Mutating an antibody Fv against a DNA polymerase beta domain-containing protein

The target was a DNA polymerase beta domain-containing protein from Thermaceae, possibly a single domain of it. The site combined the N-terminal segment, an acidic helix with the turn after it, and a nearby loop. Every structure and outcome here was computed rather than measured, so the predicted effects on binding may be mistaken.

Target sequence: MLAILEEPLPGLAQQYGIKSLYLFGSTARDEASPDSDVDFLVRLAQPTFERYIGLKHALEDLLGCKVDLVSAKKVPAELRAHLEADALRLI

Starting Fv, heavy chain (HC) and light chain (LC): VH: QVQLQQPGAELVKPGASVKLSCKASGYDFNYGGMNWVKQRPGQGLEWIGNIYTRVNYKNYNERFKSKATLTVDTSSSTAYMQLSSLTSDDSAVYYCARFILYRRNGHYWGQGTLVTVSA VL: EIVMTQAAPSVPVTPGESVSISCRSSKSLLHKNGNNLLYWFLQRPGQSPQLLIYRASNRYSGVPDRFSGSGSGTAFTLRISRVEAEDVGVYYCLQLLEKPYTFGAGTKLELK

Here is the predicted structure of the unmutated complex.
Amino acid sequence: MLAILEEPLPGLAQQYGIKSLYLFGSTARDEASPDSDVDFLVRLAQPTFERYIGLKHALEDLLGCKVDLVSAKKVPAELRAHLEADALRLI
Amino acid sequence: QVQLQQPGAELVKPGASVKLSCKASGYDFNYGGMNWVKQRPGQGLEWIGNIYTRVNYKNYNERFKSKATLTVDTSSSTAYMQLSSLTSDDSAVYYCARFILYRRNGHYWGQGTLVTVSA
Amino acid sequence: EIVMTQAAPSVPVTPGESVSISCRSSKSLLHKNGNNLLYWFLQRPGQSPQLLIYRASNRYSGVPDRFSGSGSGTAFTLRISRVEAEDVGVYYCLQLLEKPYTFGAGTKLELK
Repeated sequence: MLAILEEPLPGLAQQYGIKSLYLFGSTARDEASPDSDVDFLVRLAQPTFERYIGLKHALEDLLGCKVDLVSAKKVPAELRAHLEADALRLI
Repeated sequence: QVQLQQPGAELVKPGASVKLSCKASGYDFNYGGMNWVKQRPGQGLEWIGNIYTRVNYKNYNERFKSKATLTVDTSSSTAYMQLSSLTSDDSAVYYCARFILYRRNGHYWGQGTLVTVSA
Repeated sequence: EIVMTQAAPSVPVTPGESVSISCRSSKSLLHKNGNNLLYWFLQRPGQSPQLLIYRASNRYSGVPDRFSGSGSGTAFTLRISRVEAEDVGVYYCLQLLEKPYTFGAGTKLELK
């Protein structure tokens, strides 16, 4: 889990209704990832475009880099299981 | 090319306030927070606090919580620190800096502003 | 608050020698994600600090390979192989594990 997110995550979870949040890809494997985007898999209690975009922007501000925020509902179940197996759960 | 531009010096009187600026260029100011660091002459470094641009998230070192106020102006890509009720103990160089935690680049420091508090 | 201790205030060195600078923390800097959130800086006379090592052992972009970092938990070492005149300055460690972020008091590298 990225240390910078630990203190703000509870507030973000409440503000955006986050039911689960996973970090995946090269960042989840905790590499000195070069300039790649940080990838998150998310499920919101009440998903709206505005909530996804707002959360994406908040994570980008906190992390200082571009964030790809992927909705778990848009990922086929078999692919989602593979992503979650490789992912670091943050919420 | 990235720059964090700070004025070179400020001369202020005891009891006054000063507002220090840190203008960012060469990267997207909306990505990442700004840190402020104090260095008294011939001495080490103290972290004052940091502030983010789009998230309402500021952090202060408790020792500076009544001394420093951090703000940002995203339209000018500028971070500010106001120091209040100045005393001779506040005479120091003040740096703004963008810290990274995990990446091999993206870490930047301003050149520092020398604040001199003199009667 | 995490206290960072650099026991040696200065280290004299002859150009070409290798040197090690120590830093200890009052609390483990090993985050549960496996990273030690310890950072090394050099401040040359009259300059801003510059980052040398991030996450204990990774060289920042543009830093020569004669600089290396090691250690974990509460004890960390910066090693400088074949010291050059341009390496003179004050070396600081910084922890970014928890706020307030804290620096060591610095270790000055001096040429004999």

Numbering runs sequentially along each chain, and residues without an HC or LC label belong to the target. In the starting model, CDR-H2 lay along the helix at Asp61 and Leu62, CDR-H3 reached toward Pro34 and Gly64, and CDR-L1 covered the N-terminus. Each step mutated the best design so far, the incumbent, and was compared with it.

1. HC Asn59→His/LC Asn35→Arg was predicted to be deleterious. The asparagines had only grazed Glu7 and Asp30, respectively. Histidine and arginine might seem good partners for acids, but the variant could not be placed reliably, and such faint contacts did not explain the setback. The starting design stayed.

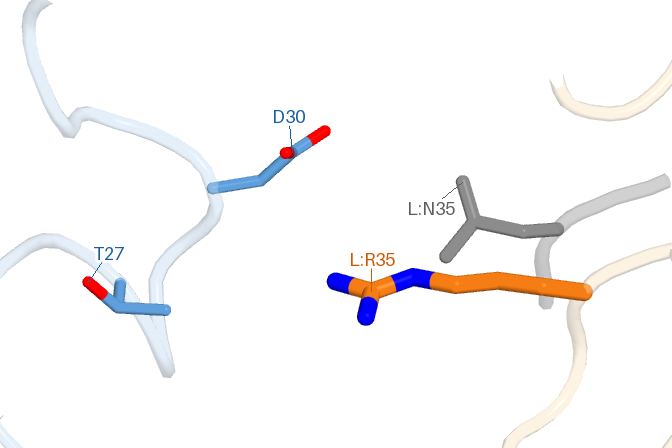
LC Asn35→Arg near Thr27 and Asp30, with the old side chain gray, the new one orange and target residues blue. Each close-up shows one of several predicted models, with close polar atoms joined by dashes; the text counts only contacts that most of the models share.

2. LC His31→Thr/Asn33→Asp was expected to hurt and was dropped. In CDR-L1, both original residues had hydrogen-bonded to the Met1 backbone, and LC His31 also bonded to Glu6 and rested against Ala3. Threonine may have been too short to span these partners, although the binding mode was uncertain and either mutation could have been responsible.

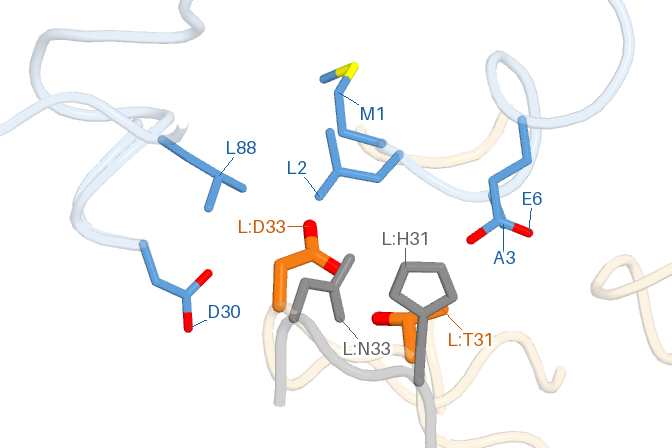
LC His31→Thr/Asn33→Asp beside Met1, Leu2, Ala3 and Glu6.

3. With HC Tyr102→Leu, the modelled interface deteriorated. This CDR-H3 tyrosine had leaned on Leu2 and hydrogen-bonded to the Ala3 backbone. No dependable geometry emerged for leucine, which lacks both ring and hydroxyl, so hydrophobicity alone seemed insufficient here. Tyrosine was retained.

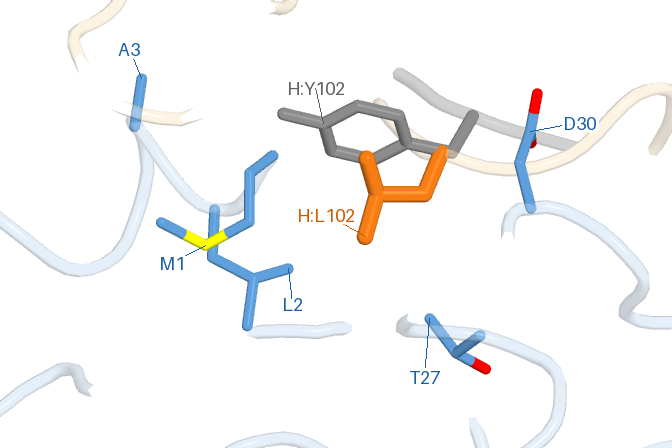
HC Tyr102→Leu among Met1, Leu2, Ala3 and Thr27.

4. HC Gly32→His/Val55→Ile was predicted to be strongly deleterious. HC Gly32, in CDR-H1, had made a main-chain hydrogen bond with Asp61, while HC Val55, in CDR-H2, nestled against Ala58, Asp61 and Leu62. Added bulk at either position could have crowded this close approach to the helix. The variant found no convincing placement and was discarded.

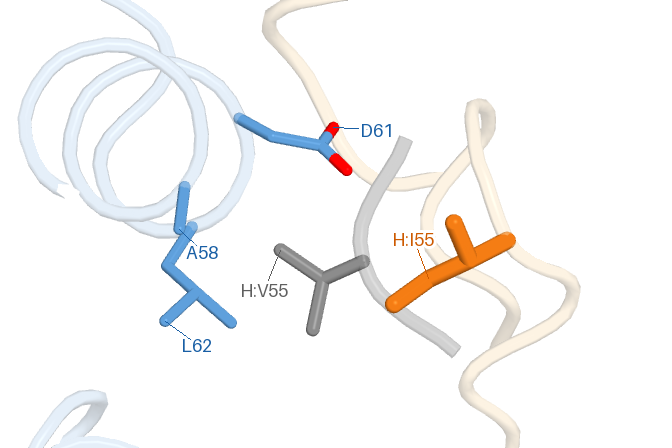
HC Val55→Ile, overlaid on the earlier pose, with Ala58, Asp61 and Leu62.

5. HC Tyr57→Gln/Arg98→Thr was expected to hurt, leaving the incumbent unchanged. HC Tyr57, in CDR-H2, had bonded to Glu7 and covered Pro8 and Leu62; HC Arg98, in CDR-H3, had bonded to the Gly64 backbone. The new contacts were uncertain, but glutamine offers no flat nonpolar face and threonine lacks arginine's reach.

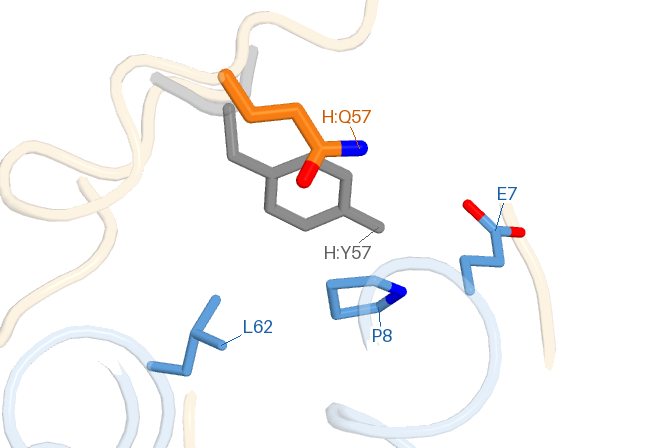
HC Tyr57→Gln, superimposed on the earlier pose, near Glu7, Pro8 and Leu62.

6. The modelled interface deteriorated sharply with HC Tyr57→Gly/Leu101→Met. Glycine removed the whole side chain that had met Glu7, Pro8 and Leu62, whereas HC Leu101, in CDR-H3, had only brushed Ala3 and Ile4. The missing ring was the likelier cause, though the variant's position was unresolved. Neither mutation was kept.

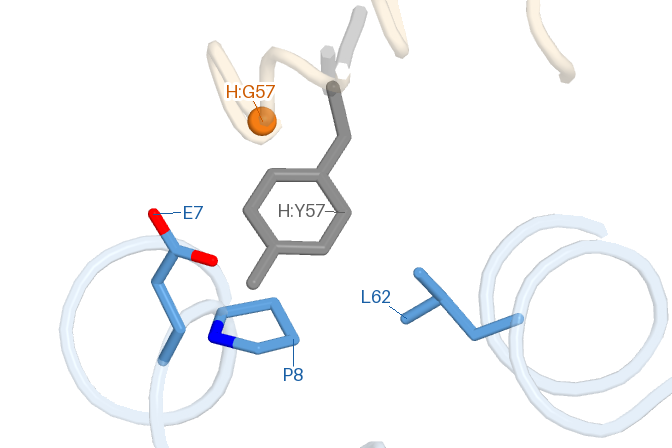
HC Tyr57→Gly opposite Glu7, Pro8 and Leu62.

7. HC Val55→Leu/LC Leu37→Tyr was predicted to be deleterious and was set aside. HC Val55 had fitted against the helix, while LC Leu37, in CDR-L1, had scarcely reached Ala3. Both replacements were larger and may have been hard to accommodate, but no trustworthy model of the complex showed a clash.

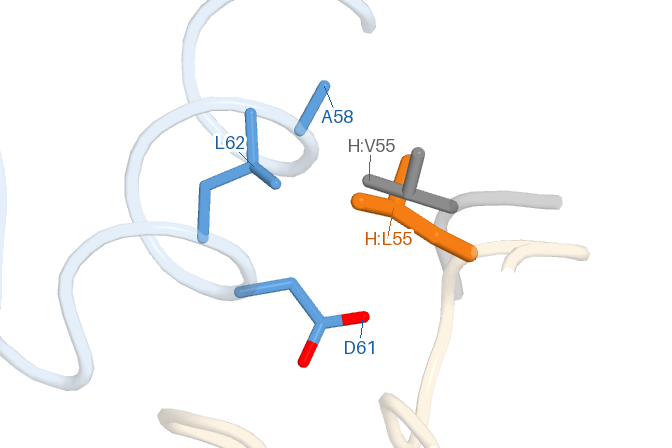
HC Val55→Leu facing Ala58, Asp61 and Leu62.

8. HC Arg103→Met was expected to hurt. This CDR-H3 arginine had hydrogen-bonded to the backbone of Pro34 and Ser36 and lain against Cys65. Methionine is long and flexible too, but cannot donate hydrogen bonds to carbonyls. The variant's placement was doubtful, yet the result suggested that the guanidinium group mattered, and arginine remained.

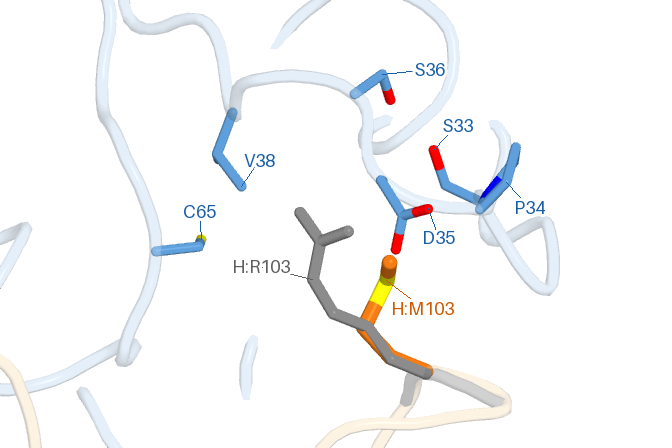
HC Arg103→Met, laid onto the earlier pose, near Pro34, Ser36, Val38 and Cys65.

9. HC Ile100→Leu was predicted to be beneficial. Isoleucine at this CDR-H3 position had made no persistent contact with the target, whereas leucine settled against Gly64. Moving the branch one carbon outward may have let the side chain reach the exposed backbone at that glycine. The variant became the incumbent.

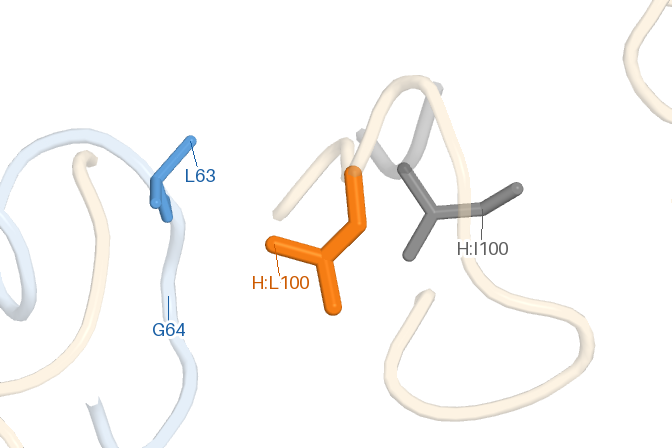
HC Ile100→Leu next to Leu63 and Gly64.

10. With HC Tyr52→Phe/Arg104→Gly, the modelled interface improved. In CDR-H2, phenylalanine packed against Asp61 and Leu62 as tyrosine had, so the hydroxyl appeared dispensable. In CDR-H3, glycine gave up the arginine's contact with Pro34. The contacts did not account for the gain, though a more flexible loop may have contributed. Both mutations were carried forward.

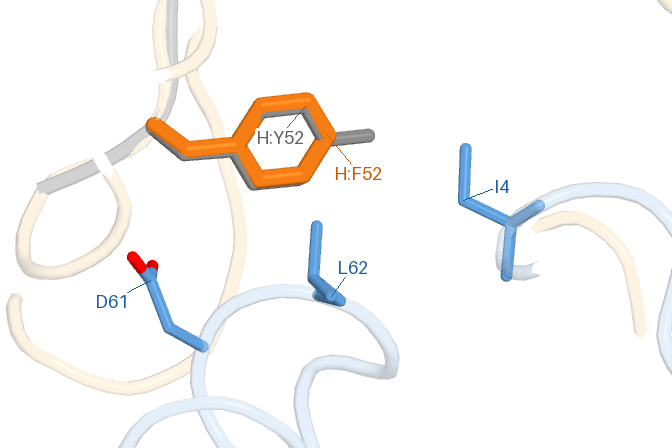
HC Tyr52→Phe with Ile4, Asp61 and Leu62.

11. HC Val55→Ala/Tyr57→Trp was expected to hurt badly. Both original residues had touched Leu62, and the tyrosine had also bonded to Glu7. Shrinking one while enlarging the other may have spoiled the fit of CDR-H2, although no credible arrangement was obtained. The incumbent stood.

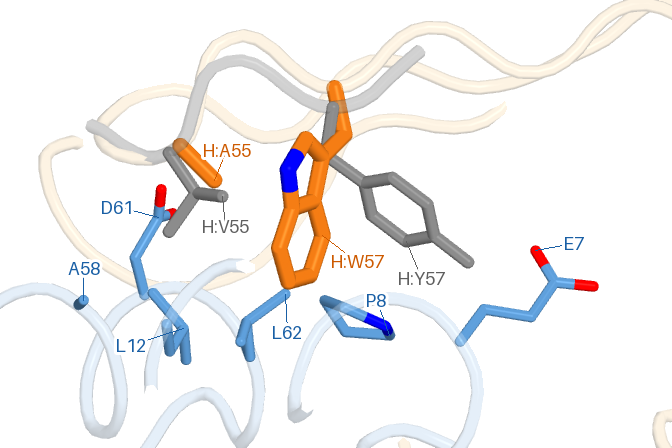
HC Val55→Ala/Tyr57→Trp, overlaid on the earlier pose, with Glu7, Pro8, Ala58, Asp61 and Leu62.

12. HC Val55→Ala/Arg103→Phe was predicted to be deleterious. Alanine still touched Ala58 and Leu62 and kept its backbone bond to Asp61, but no longer packed against that aspartate. Phenylalanine lay along Ala32, Ser33, Pro34 and Cys65 without arginine's hydrogen bonds. Bonds from HC Thr53 to Asp61 and HC Asn105 to Asp35 also disappeared. New packing apparently could not repay these losses, and the pair was rejected.

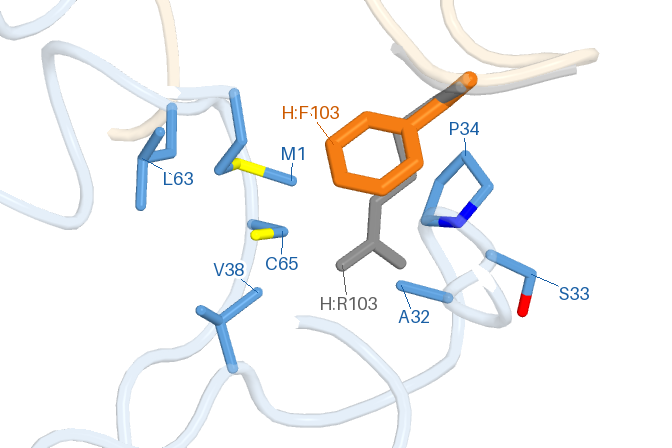
HC Arg103→Phe among Ala32, Ser33, Pro34 and Cys65.

13. For HC Thr53→Asn/Tyr57→Lys, the modelled interface deteriorated greatly. HC Thr53, in CDR-H2, had held Asp61 through both backbone and side chain, a geometry asparagine might not reproduce. Lysine could in principle pair with Glu7, but offered no ring for Pro8 and Leu62. The variant had no well-defined binding mode and went no further.

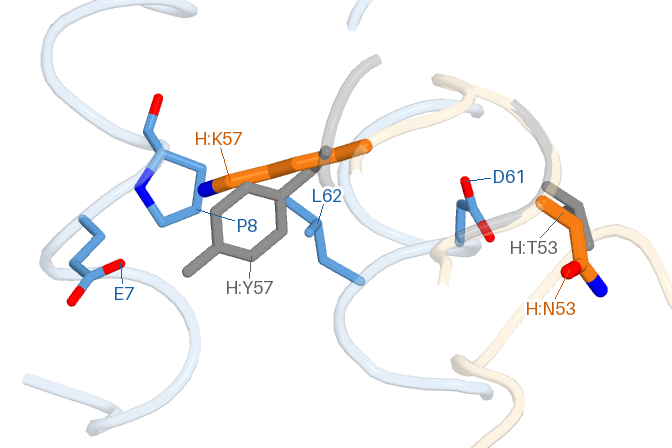
HC Thr53→Asn/Tyr57→Lys, superimposed on the earlier pose, with Glu7, Pro8, Asp61 and Leu62.

14. HC Leu101→Ser/LC Asn33→Asp was expected to help and became the incumbent. Serine sat against Gly64, whereas leucine had by then been touching Ile4. LC Asp33 bonded to the backbone of Leu2 instead of Met1 and packed against Leu2. Meanwhile HC Tyr102 exchanged its Ala3 bond for a main-chain bond with Leu63 and new packing on Thr27 and Val38. Despite lost bonds from HC Arg103 to Pro34 and HC Asn105 to Asp35, this reseating of CDR-H3 plausibly explained the gain. LC Asp33 had also appeared in step 2, so its effect might have depended on the accompanying residues.

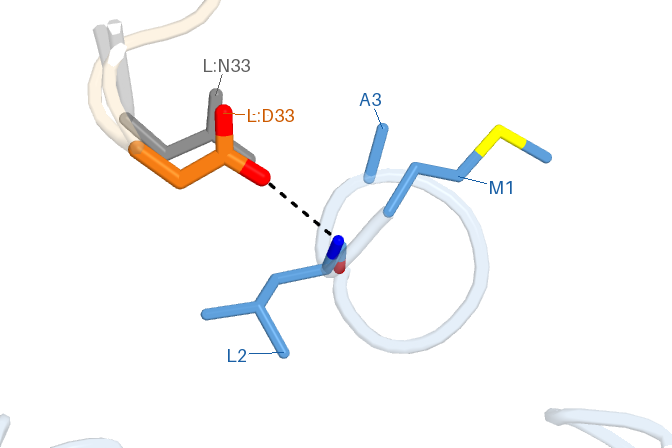
LC Asn33→Asp beside Met1, Leu2 and Ala3.

15. HC Tyr102→Gly/Arg103→Phe was predicted to be severely deleterious. The tyrosine had been lodged among Met1, Leu2, Thr27, Val38 and Leu63; glycine merely skimmed Met1 and Leu63. Phenylalanine touched Ala32 and Val38 but lost arginine's bonds to Thr27, Ser36 and Asp37. Fresh contacts from HC Arg54 to His57 and HC Ser101 to Leu63 evidently did not compensate, and both original residues stayed.

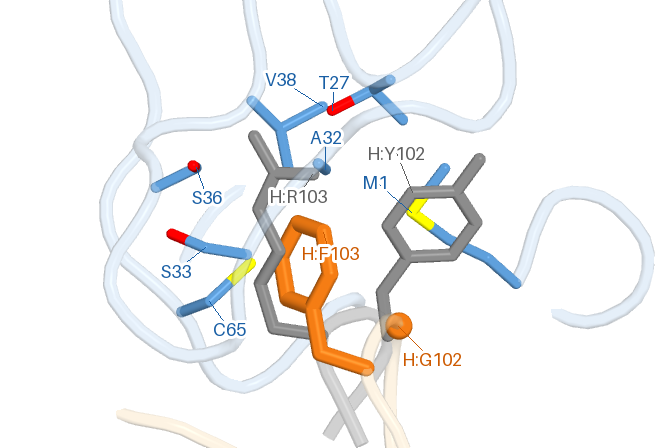
HC Tyr102→Gly/Arg103→Phe near Met1, Thr27, Ala32, Ser36 and Val38.

16. HC Ser101→Ile was expected to hurt, so serine was kept. Isoleucine left Gly64 for Ile4, much like the earlier leucine. HC Tyr102 lost its bond with Leu63 and HC Arg103 let go of Thr27, although the loop regained contacts at Pro34 and, through HC Leu100, at Gly64. This partial reversal of step 14 suggested that a small residue here let its neighbors seat better.

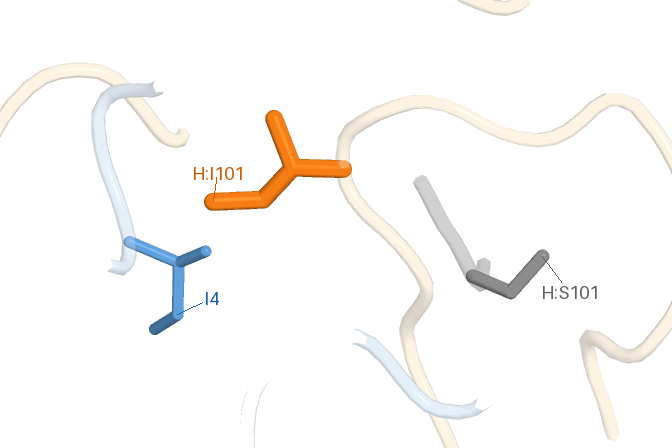
HC Ser101→Ile near Ile4, with the old binder laid onto the new pose.

17. The modelled interface deteriorated markedly under LC His31→Asn/Asp33→Leu. Histidine had bonded to Glu6 and packed on Leu2 and Ala3, while asparagine hardly reached Met1. Leucine found Leu2, Leu23 and Leu88 but forfeited the bond to the Leu2 backbone, and HC Arg103 lost some grip on Thr27 and Ser36. Nonpolar contact seemed a poor trade for these polar anchors, and the incumbent remained.

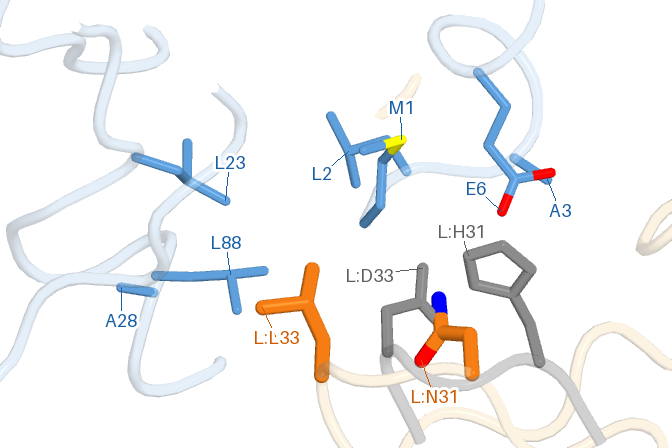
LC His31→Asn/Asp33→Leu with Met1, Leu2, Glu6, Leu23 and Leu88.

18. HC Phe52→Tyr/Tyr57→Trp was predicted to be deleterious and was not adopted. The restored tyrosine met Asp61 and Leu62 but missed Ile4, which phenylalanine had by then reached. Tryptophan still covered Glu7, Pro8 and Leu62, yet made no hydrogen bond to Glu7. Either loss could have accounted for the result.

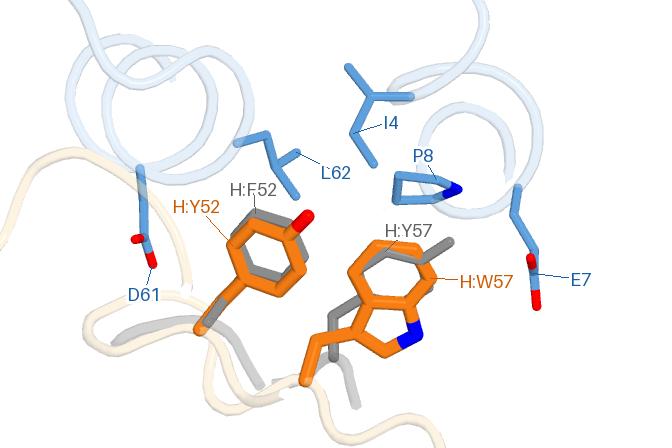
HC Phe52→Tyr/Tyr57→Trp with Ile4, Glu7, Pro8, Asp61 and Leu62.

The best design overall came from step 14 and carried HC Tyr52→Phe/Ile100→Leu/Leu101→Ser/Arg104→Gly and LC Asn33→Asp. It was predicted to be far better than the start, with moderate confidence in its modelled interface.

Final sequence: VH: QVQLQQPGAELVKPGASVKLSCKASGYDFNYGGMNWVKQRPGQGLEWIGNIFTRVNYKNYNERFKSKATLTVDTSSSTAYMQLSSLTSDDSAVYYCARFLSYRGNGHYWGQGTLVTVSA VL: EIVMTQAAPSVPVTPGESVSISCRSSKSLLHKDGNNLLYWFLQRPGQSPQLLIYRASNRYSGVPDRFSGSGSGTAFTLRISRVEAEDVGVYYCLQLLEKPYTFGAGTKLELK

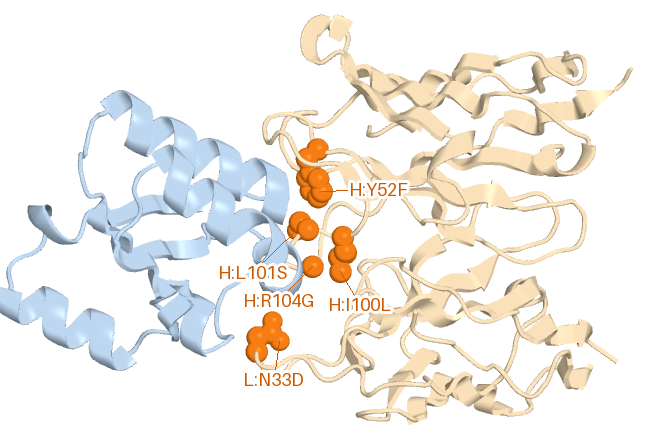
The final complex, with the target pale blue, the binder pale orange and side chains that differ from the start as orange spheres.

Along the target's acidic helix, the predictions favored a close fit around Asp61, with hydrogen bonds from HC Gly32, Thr53, Arg54 and Val55, and a salt bridge from HC Arg54 to Glu60. HC Tyr31 and Arg98 held the turn at Gly64. Leu62 was best served by HC Phe52, Val55 and Tyr57, whose hydroxyl also reached Glu7. Every variant altering HC Val55 or Tyr57 fared worse, though each included a second mutation.

In CDR-H3, the predictions favored leucine at HC 100, a small serine at HC 101, tyrosine at HC 102 for the largely nonpolar patch around Leu2, Val38 and Leu63, and arginine at HC 103 to bond with Thr27 and the loop at Ser36. HC 104 needed no side chain. At the target's N-terminus, they favored polar partners: LC His31 for Glu6 and LC Asp33 for the Leu2 backbone, with LC Lys32 and Lys99 pairing with Glu6 and Glu7. They argued against hydrophobic bulk at HC 101, removing the ring at HC 102, and trading well-placed hydrogen bonds for extra nonpolar contact.